# Side-chain preferences of a minibinder against a DUF721 domain-containing protein

The target is a DUF721 domain-containing protein from Pseudomonadota, modelled with this sequence: MRQLIANPSSILYRLLQHSQTLEQLDNWLQASLPIPLQQHCYIANLRNNTLVVHTDSSLWATRLRYLTPELLYRWQQEKSMPTIDKIEIRIRPLGTSIKLSLS

The starting design is a helical minibinder of 94 residues: SRRRLIRLLLRVIRLARRILKERRDDQEDEEEEEEIEELIEELEQLLAEEDEEEEAQVQEVVDDYEGMIREQSPADLREMLKQLVKLLRALLRS

Here is the predicted structure of the unmutated complex.
């Protein structure tokens, strides 16, 4: 422990802990969202007490945004979870490949 | 999830190697470099193009850690690469 900061393994340790935290957050989010919304929201990162969530369209972003106050309230009741003050929603369309026009 | 962790660690390996190249680090271990290249090829086959969403998610995390990684000395970066290779090999076996 005392040597983590002066050792390259401290960065790897931080990265692994961060990844584990994101997995925990993803499990919570998936358990909190109704279908089909849960299938269109993905945990991307946690930084500065802000949870970054990706969605694949403005429709899903709008639906998630409506639930944000409730999600934050429920989240803040979980003592074992990190502090989250805000959910930032970013739209990342699935597959940027050109979709051929359908007849 | 396991694939997301593998993608993340692969990106960190690539970042560390790029930083070492930028610094023109003269200390090279040919066996270690070959091992890293073999691992990268194996992981690229495993991860094949399929998940642009997951790549975007992973990139968010890598961007947060890039500054910290760039602050490491060349020797510390090489040690981190050794640890990353060991970890990824263990993940592939499990």
């Amino acid at each position: 422990m005392r040597q983590l900061i002066a050792n390259p393994s401290s960065i790897l340790y931080r990265l692994l802990q961060h990844s584990q935290t994101l997995e925990q957050l993803d499990n919570w989010l998936q358990a909190s969202l109704p279908i089909p919304l849960q299938q269109h929201c993905y945990i991307a990162n946690l930084r500065n007490n802000t949870l970054v969530v990706h969605t694949d369209s403005s429709l899903w972003a709008t639906r998630l945004r409506y639930l944000t106050p409730e999600l934050l309230y429920r989240w803040q009741q979980e003592k074992s979870m990190p502090t989250i003050d805000k959910i930032e929603i970013r739209i990342r369309p699935l597959g940027t490949s050109i979709k051929l026009s359908l007849s | 999830s396991r694939r997301r962790l593998i993608r993340l660690l692969l990106r960190v390996i690539r970042l560390a190697r790029r930083i070492l190249k930028e610094r023109r680090d003269d200390q090279e271990d040919e066996e270690e470099e070959e091992e890293i290249e073999e691992l990268i090829e194996e992981l690229e086959q495993l991860l094949a193009e399929e998940d642009e969403e997951e790549e975007a998610q992973v990139q968010e995390v890598v961007d947060d850690y890039e500054g910290m990684i760039r602050e490491q000395s060349p020797a510390d970066l090489r040690e981190m690469l050794k640890q990353l290779v060991k970890l990824l090999r263990a993940l592939l076996r499990s």

The site has two parts. A target helix presents nonpolar Ile11, Leu12, Leu15 and Leu16, together with Arg14 and His18, to binder helices 1, 3 and 4. The target's strands present Tyr42, Ala44, Asn45, His54 and the basic Arg47, Arg90 and Arg92, chiefly to binder helix 3. All structures and outcomes here are predictions from a structural model, plausible but untested by experiment. Each variant is made from, and compared with, the best design so far, called the working design.

1. Arg4Ile/Met80Val replaces an arginine in helix 1 that hydrogen bonds to the backbone of target Ile43 and Ala44, and a methionine in helix 4 that rests on target Ile11. The predicted effect on binding is unfavorable. Ile4 makes no stable contact, and Val80 only grazes Ile11. Isoleucine has no side-chain hydrogen bond donor and valine lacks methionine's reach, so either edit could be responsible.

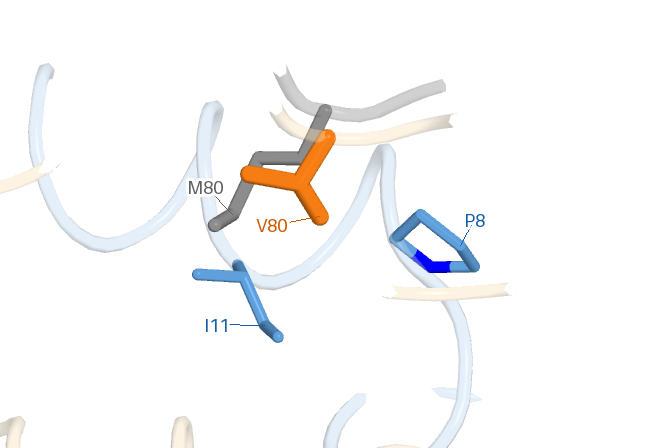
Met80Val near target Pro8 and Ile11, with the old side chain in gray, the new one in orange and target residues in blue. In every panel, a dashed line is a polar contact in that particular model; the text counts only contacts that most of the models share.

2. Val12Leu/Met68Ile alters a helix 1 contact with target Leu15 and a helix 3 contact with target Ile11. The variant is expected to fall far short of the working design. Both new residues keep those partners, but helix 3 loses interactions with target Tyr42, Ala44 and Asn45. Different side-chain shapes may unsettle its seating on the strands, even though the chemistry stays nonpolar.

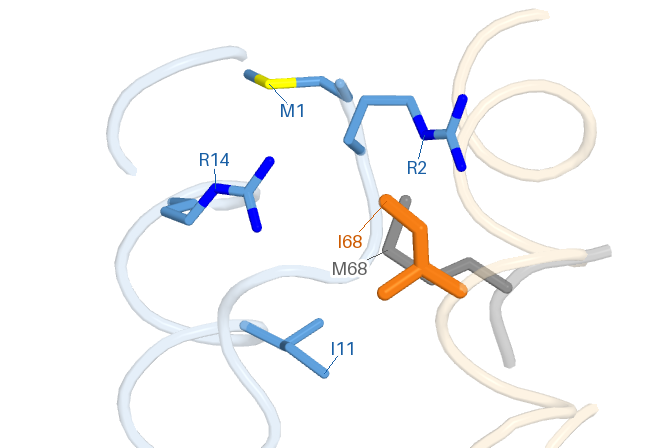
Met68Ile with target Met1, Arg2, Ile11 and Arg14.

3. Glu52Tyr/Gln72Phe/Asp76Asn changes a helix 3 residue that brushes target Gly95 and Thr96, a loop residue against target Ile11, and a helix 4 residue against target Pro8. The computed effect on affinity is detrimental. Yet Tyr52 settles on Gly95 and Thr96, Phe72 covers target Asn7, Pro8 and Ile11, and Asn76 retains Pro8. The contacts do not explain the decline.

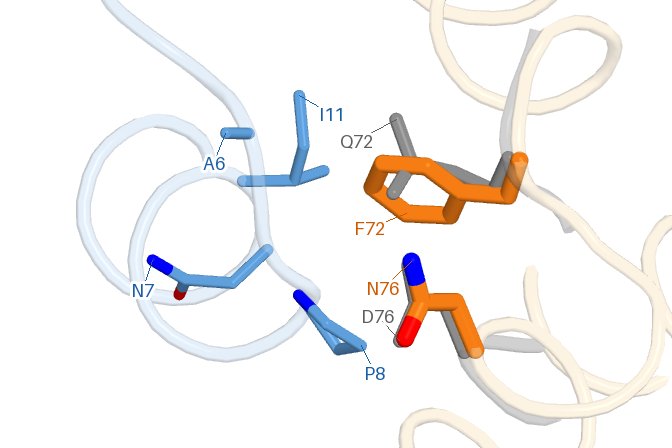
Gln72Phe/Asp76Asn with target Ala6, Asn7, Pro8 and Ile11.

4. Gln45Arg/Glu52Ala edits a helix 2 residue with no stable target contact and the glutamate skirting target Gly95 and Thr96. The prediction for binding is neutral, and the edits are not kept. Neither new residue engages the target. Binder Glu53 also lets go of target Tyr42, which suggests that this contact is dispensable.

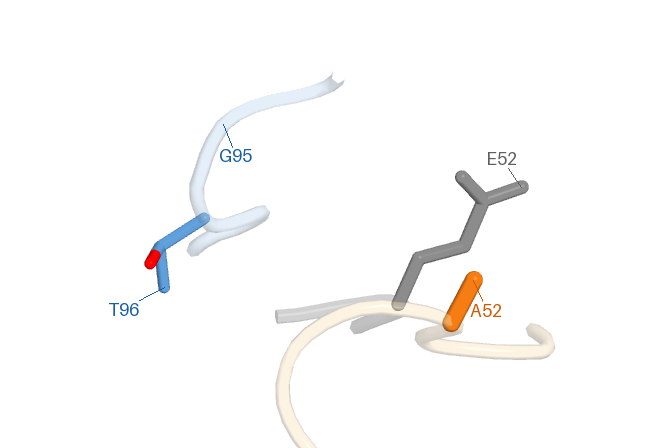
Glu52Ala with target Gly95 and Thr96.

5. Leu5Phe/Asp64Pro/Met68Leu replaces the helix 1 leucine on target Leu16, the helix 3 aspartate that hydrogen bonds to target Asn45 and lies against Arg47, and the methionine on target Ile11. Binding is expected to be far weaker. Phe5 reaches target Leu16 and Ser19, but Pro64 and Leu68 make only glancing contacts. Proline removes the hydrogen bond and probably distorts helix 3, although its effect is not isolated.

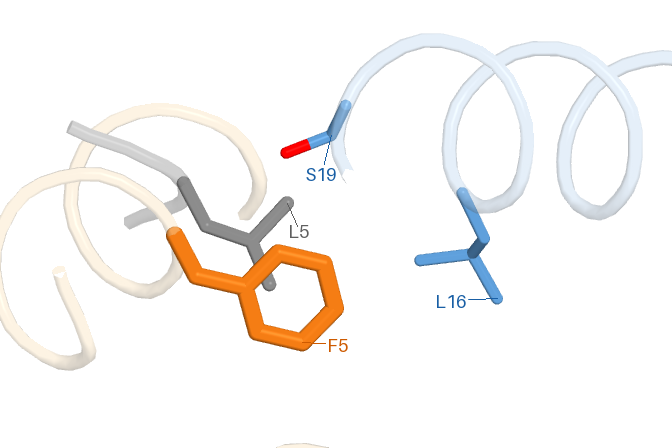
Leu5Phe with target Leu16 and Ser19.

6. Leu5Ala/Leu9Phe redistributes bulk along helix 1, where Leu5 meets target Leu16 and Leu9 lightly touches target Leu12 and Leu15. Modelled affinity falls. Phe9 takes up Leu16, while Ala5 and binder Leu87 both lose it. The ring may be displacing existing packing more than adding to it.

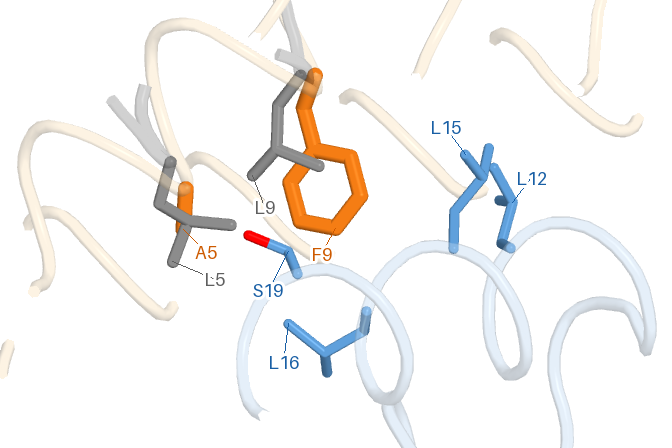
Leu5Ala/Leu9Phe with target Leu12, Leu15, Leu16 and Ser19.

7. Ile69Lys/Asp76Ser changes a helix 3 residue at the edge of target Ile11 and the aspartate on target Pro8. The predicted effect is strongly unfavorable. The binder can no longer be placed reliably, so no new contacts can be assigned. One possible cause is the cost of burying a charge beside the target's nonpolar helix face.

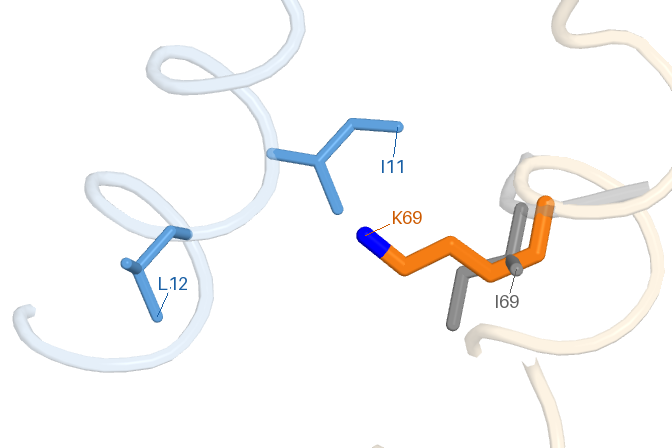
Ile69Lys, with the variant laid onto the working design's pose, beside target Ile11 and Leu12.

8. Gln57Ala/Tyr65Phe edits helix 3, where Gln57 rests on target Ala44 and Tyr65 lies against target Arg14, Leu15 and His18, hydrogen bonding to the Arg14 backbone. The variant is expected to surpass the working design in binding, and replaces it. Ala57 and Phe65 keep the same packing partners, and binder Gln83 gains a hydrogen bond to the backbone of target Ser9. The tyrosine hydroxyl thus appears unnecessary. Burying fewer polar groups may help, but neither edit can be credited alone.

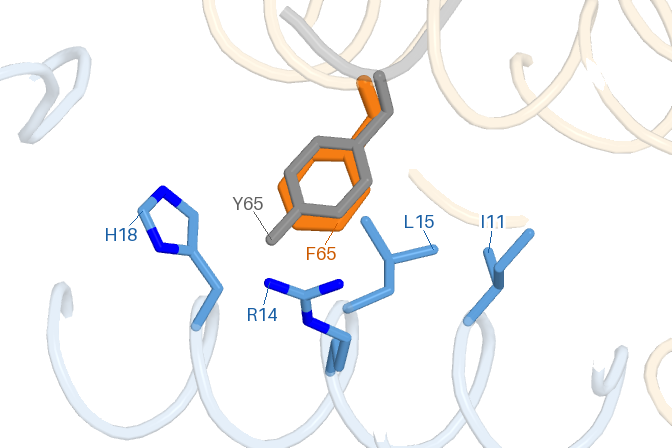
Tyr65Phe with target Ile11, Arg14, Leu15 and His18.

9. Val12Thr/Gln83Leu replaces the valine on target Leu15 and the helix 4 glutamine that hydrogen bonds to target Ser9. The effect on affinity is computed to be detrimental. Thr12 still meets Leu15, whereas Leu83 turns to target Pro8, and binder Glu60 loses its packing against target Ala44 and His54. The missing hydrogen bonds and a hydroxyl placed against a leucine are both plausible costs.

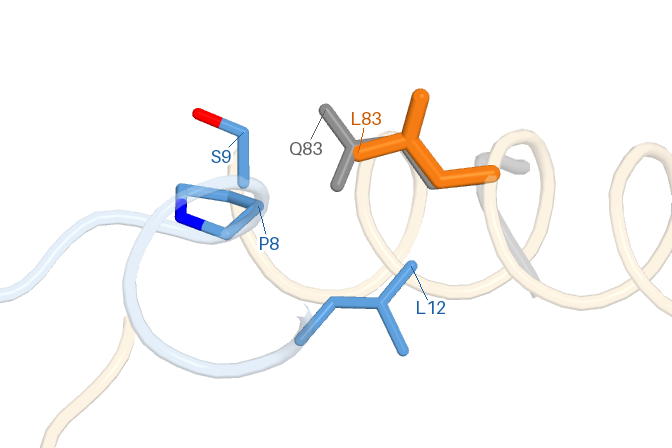
Gln83Leu with target Pro8, Ser9 and Leu12.

10. Leu9Arg/Ala57Met/Gln83Glu changes the leucine bordering target Leu12, Leu15 and Leu16, the alanine on target Ala44, and the partner of target Ser9. The prediction is strongly unfavorable. The binder shifts: Met57 keeps Ala44, Arg9 just reaches Leu16, and Glu83 leaves Ser9 for a faint contact with Leu12. Charges beside the target's leucines, or extra bulk over Ala44, may force the movement.

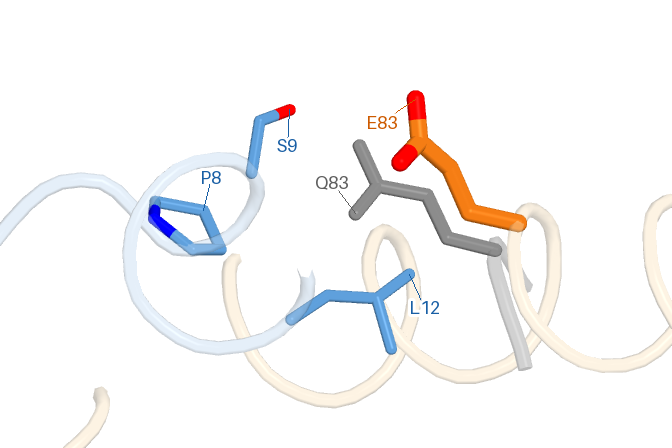
Gln83Glu with target Pro8, Ser9 and Leu12.

11. Ile36Ala/Glu53Arg/Glu71Ala trims two residues without stable target contacts, in helices 2 and 3, and reverses the charge of Glu53, which hydrogen bonds to target Tyr42 and lies against it and Leu94. The variant is expected to roughly equal the working design, which stays unchanged. Arg53 keeps both packing partners without the hydrogen bond, suggesting that this position accepts either charge.

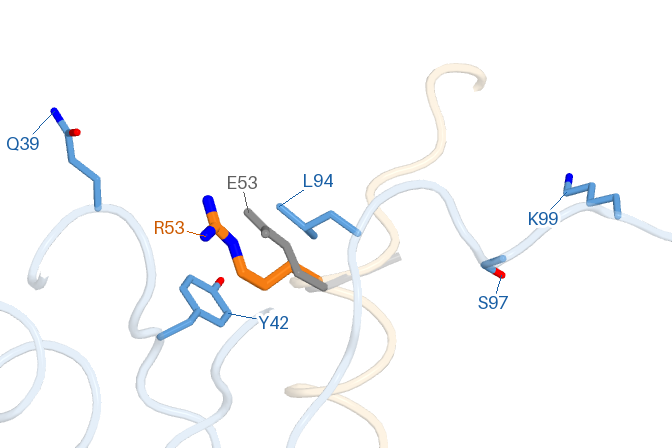
Glu53Arg with target Gln39, Tyr42, Leu94, Ser97 and Lys99.

12. Met68Glu/Gln72Met alters two residues that cover target Ile11, the first also touching target Arg14. Predicted affinity declines. Glu68 forms a salt bridge with Arg14 but leaves Ile11, which Met72 still contacts. The new ion pair probably does not repay the lost nonpolar packing.

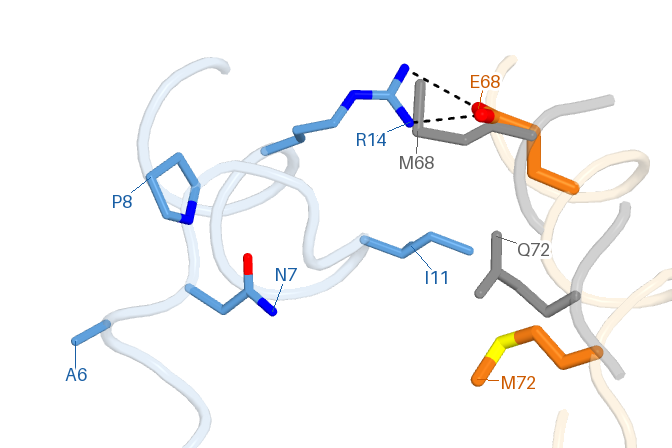
Met68Glu/Gln72Met with target Ala6, Asn7, Pro8, Ile11 and Arg14.

13. Glu53Arg/Glu60Asn/Asp76Glu repeats the reversal beside target Tyr42, lengthens an aspartate that now has no stable contact, and replaces Glu60 in helix 3. That glutamate forms salt bridges with target Arg90 and Arg92 and a hydrogen bond with target His54. The computed effect on binding is unfavorable. Asn60 bonds only to the backbone of target Ala44, Arg53 keeps Tyr42, and Glu76 reaches target Pro8. The binder moves, and its Arg4 leaves the strand backbone. Since Arg53 was tolerated in variant 11, the lost charge at position 60 is the likelier cause.

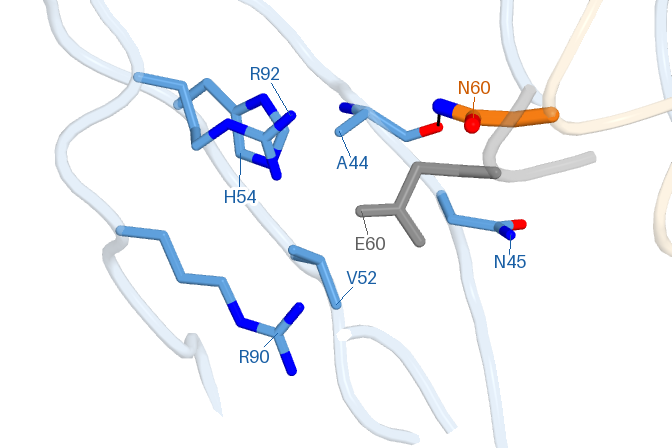
Glu60Asn with target Ala44, Asn45, Val52, His54, Arg90 and Arg92.

14. Glu53Arg/Glu79Asp/Leu87Tyr combines the same reversal with two edits in helix 4, where Glu79 now has no stable contact and Leu87 touches target Leu16. The variant is expected to bind better and becomes the working design. Tyr87 spans target Leu12 and Leu16, Arg53 hydrogen bonds to target Tyr42, Asp79 stays unengaged, and binder Ala56 meets target Arg92. Broader coverage of the leucines is a reasonable explanation, though no variant isolates it.

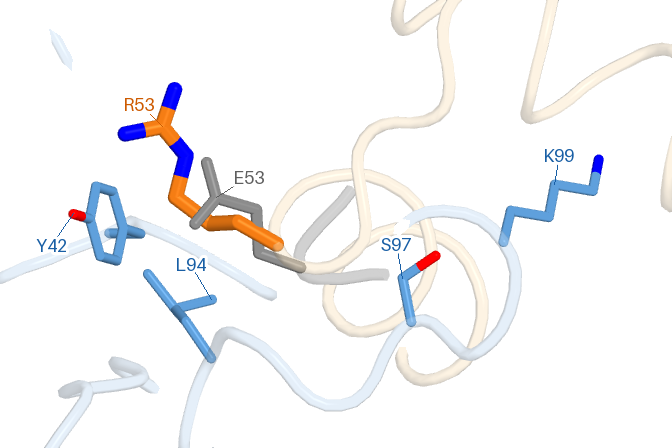
Glu53Arg with target Tyr42, Leu94, Ser97 and Lys99.

15. Ala56Leu/Val61Leu/Tyr87Arg enlarges two helix 3 residues, one on target Arg92 and one between target His18 and Asn45, and replaces the ring over target Leu12 and Leu16. The modelled effect on affinity is severely detrimental. Leu56 loses Arg92, Leu61 meets target His18, Ser19 and Leu22, and Arg87 keeps only Leu16. Binder Arg4 also loses its hydrogen bonds to the target backbone. The larger side chains may wedge the surfaces apart, and arginine is probably a poor partner for leucines.

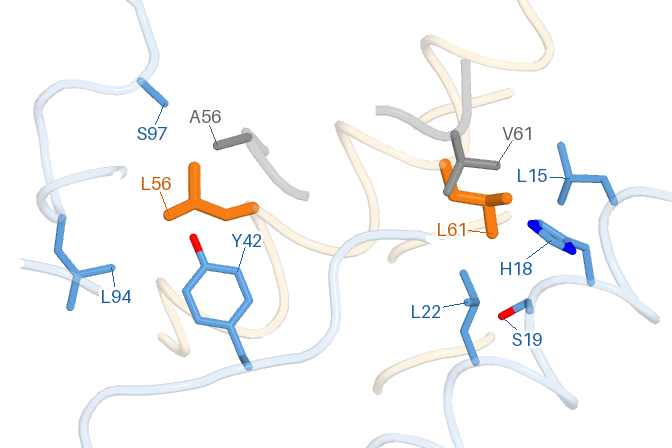
Ala56Leu/Val61Leu with target Leu15, His18, Ser19, Leu22, Tyr42, Leu94 and Ser97.

16. Leu8Ile/Val61Thr changes a helix 1 leucine that now only skims target Leu15, and the valine between target His18 and Asn45. The prediction is strongly unfavorable. Ile8 remains marginal and Thr61 keeps only His18, while helix 3 loses packing against target Arg47, Arg90 and Arg92 despite gaining a salt bridge to Arg47. Threonine resembles valine in size, so its polarity may be at fault, but Ile8 could also disturb the binder's own fold.

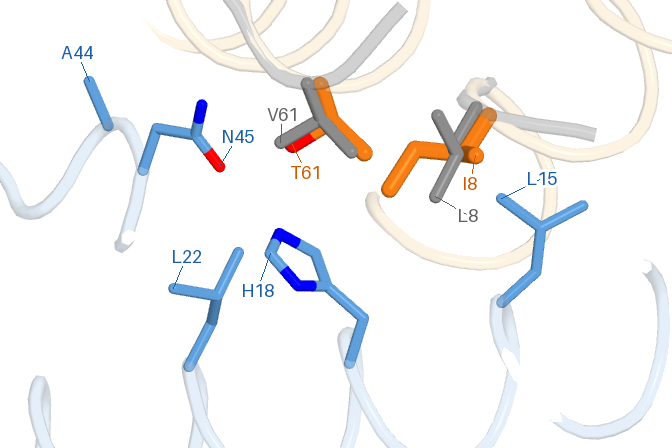
Leu8Ile/Val61Thr with target Leu15, His18, Leu22, Ala44 and Asn45.

The best design overall is variant 14, which carries Glu53Arg/Gln57Ala/Tyr65Phe/Glu79Asp/Leu87Tyr relative to the start. It is predicted to bind far better than the starting design, and its interface is modelled with confidence.

Its sequence is: SRRRLIRLLLRVIRLARRILKERRDDQEDEEEEEEIEELIEELEQLLAEEDEREEAAVQEVVDDFEGMIREQSPADLRDMLKQLVKYLRALLRS

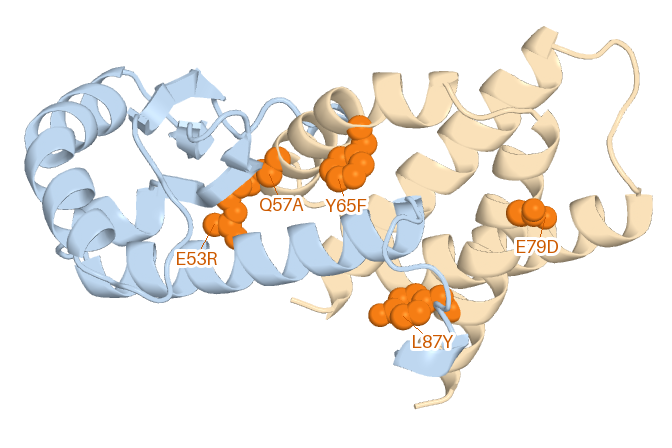
The final complex, with the target in pale blue, the binder in pale orange and the side chains that differ from the start as orange spheres.

Because every variant combines edits, the preferences of single positions are inferences. Against the target helix, the predictions favor a closely fitted, largely nonpolar surface. Binder Leu5, Leu9 and Val12 cover target Leu15 and Leu16, while binder Met68, Ile69 and Met80 surround target Ile11. Aromatic rings suit binder position 65, against target Arg14, Leu15 and His18, and position 87, across target Leu12 and Leu16.

Against the strands, the predictions favor specific polar anchors: binder Arg4 on the backbone of target Ile43 and Ala44, binder Glu60 among target His54, Arg90 and Arg92, and binder Asp64 beside target Asn45 and Arg47. Small nonpolar residues suit the nearby binder positions 56, 57 and 61, whereas position 53 accepts either charge. The predictions disfavor removing the anchors, adding charge against the nonpolar face, placing proline in helix 3, and changing the size or polarity of binder Val12 or Val61. Extra contacts at the rim do not by themselves improve predicted binding.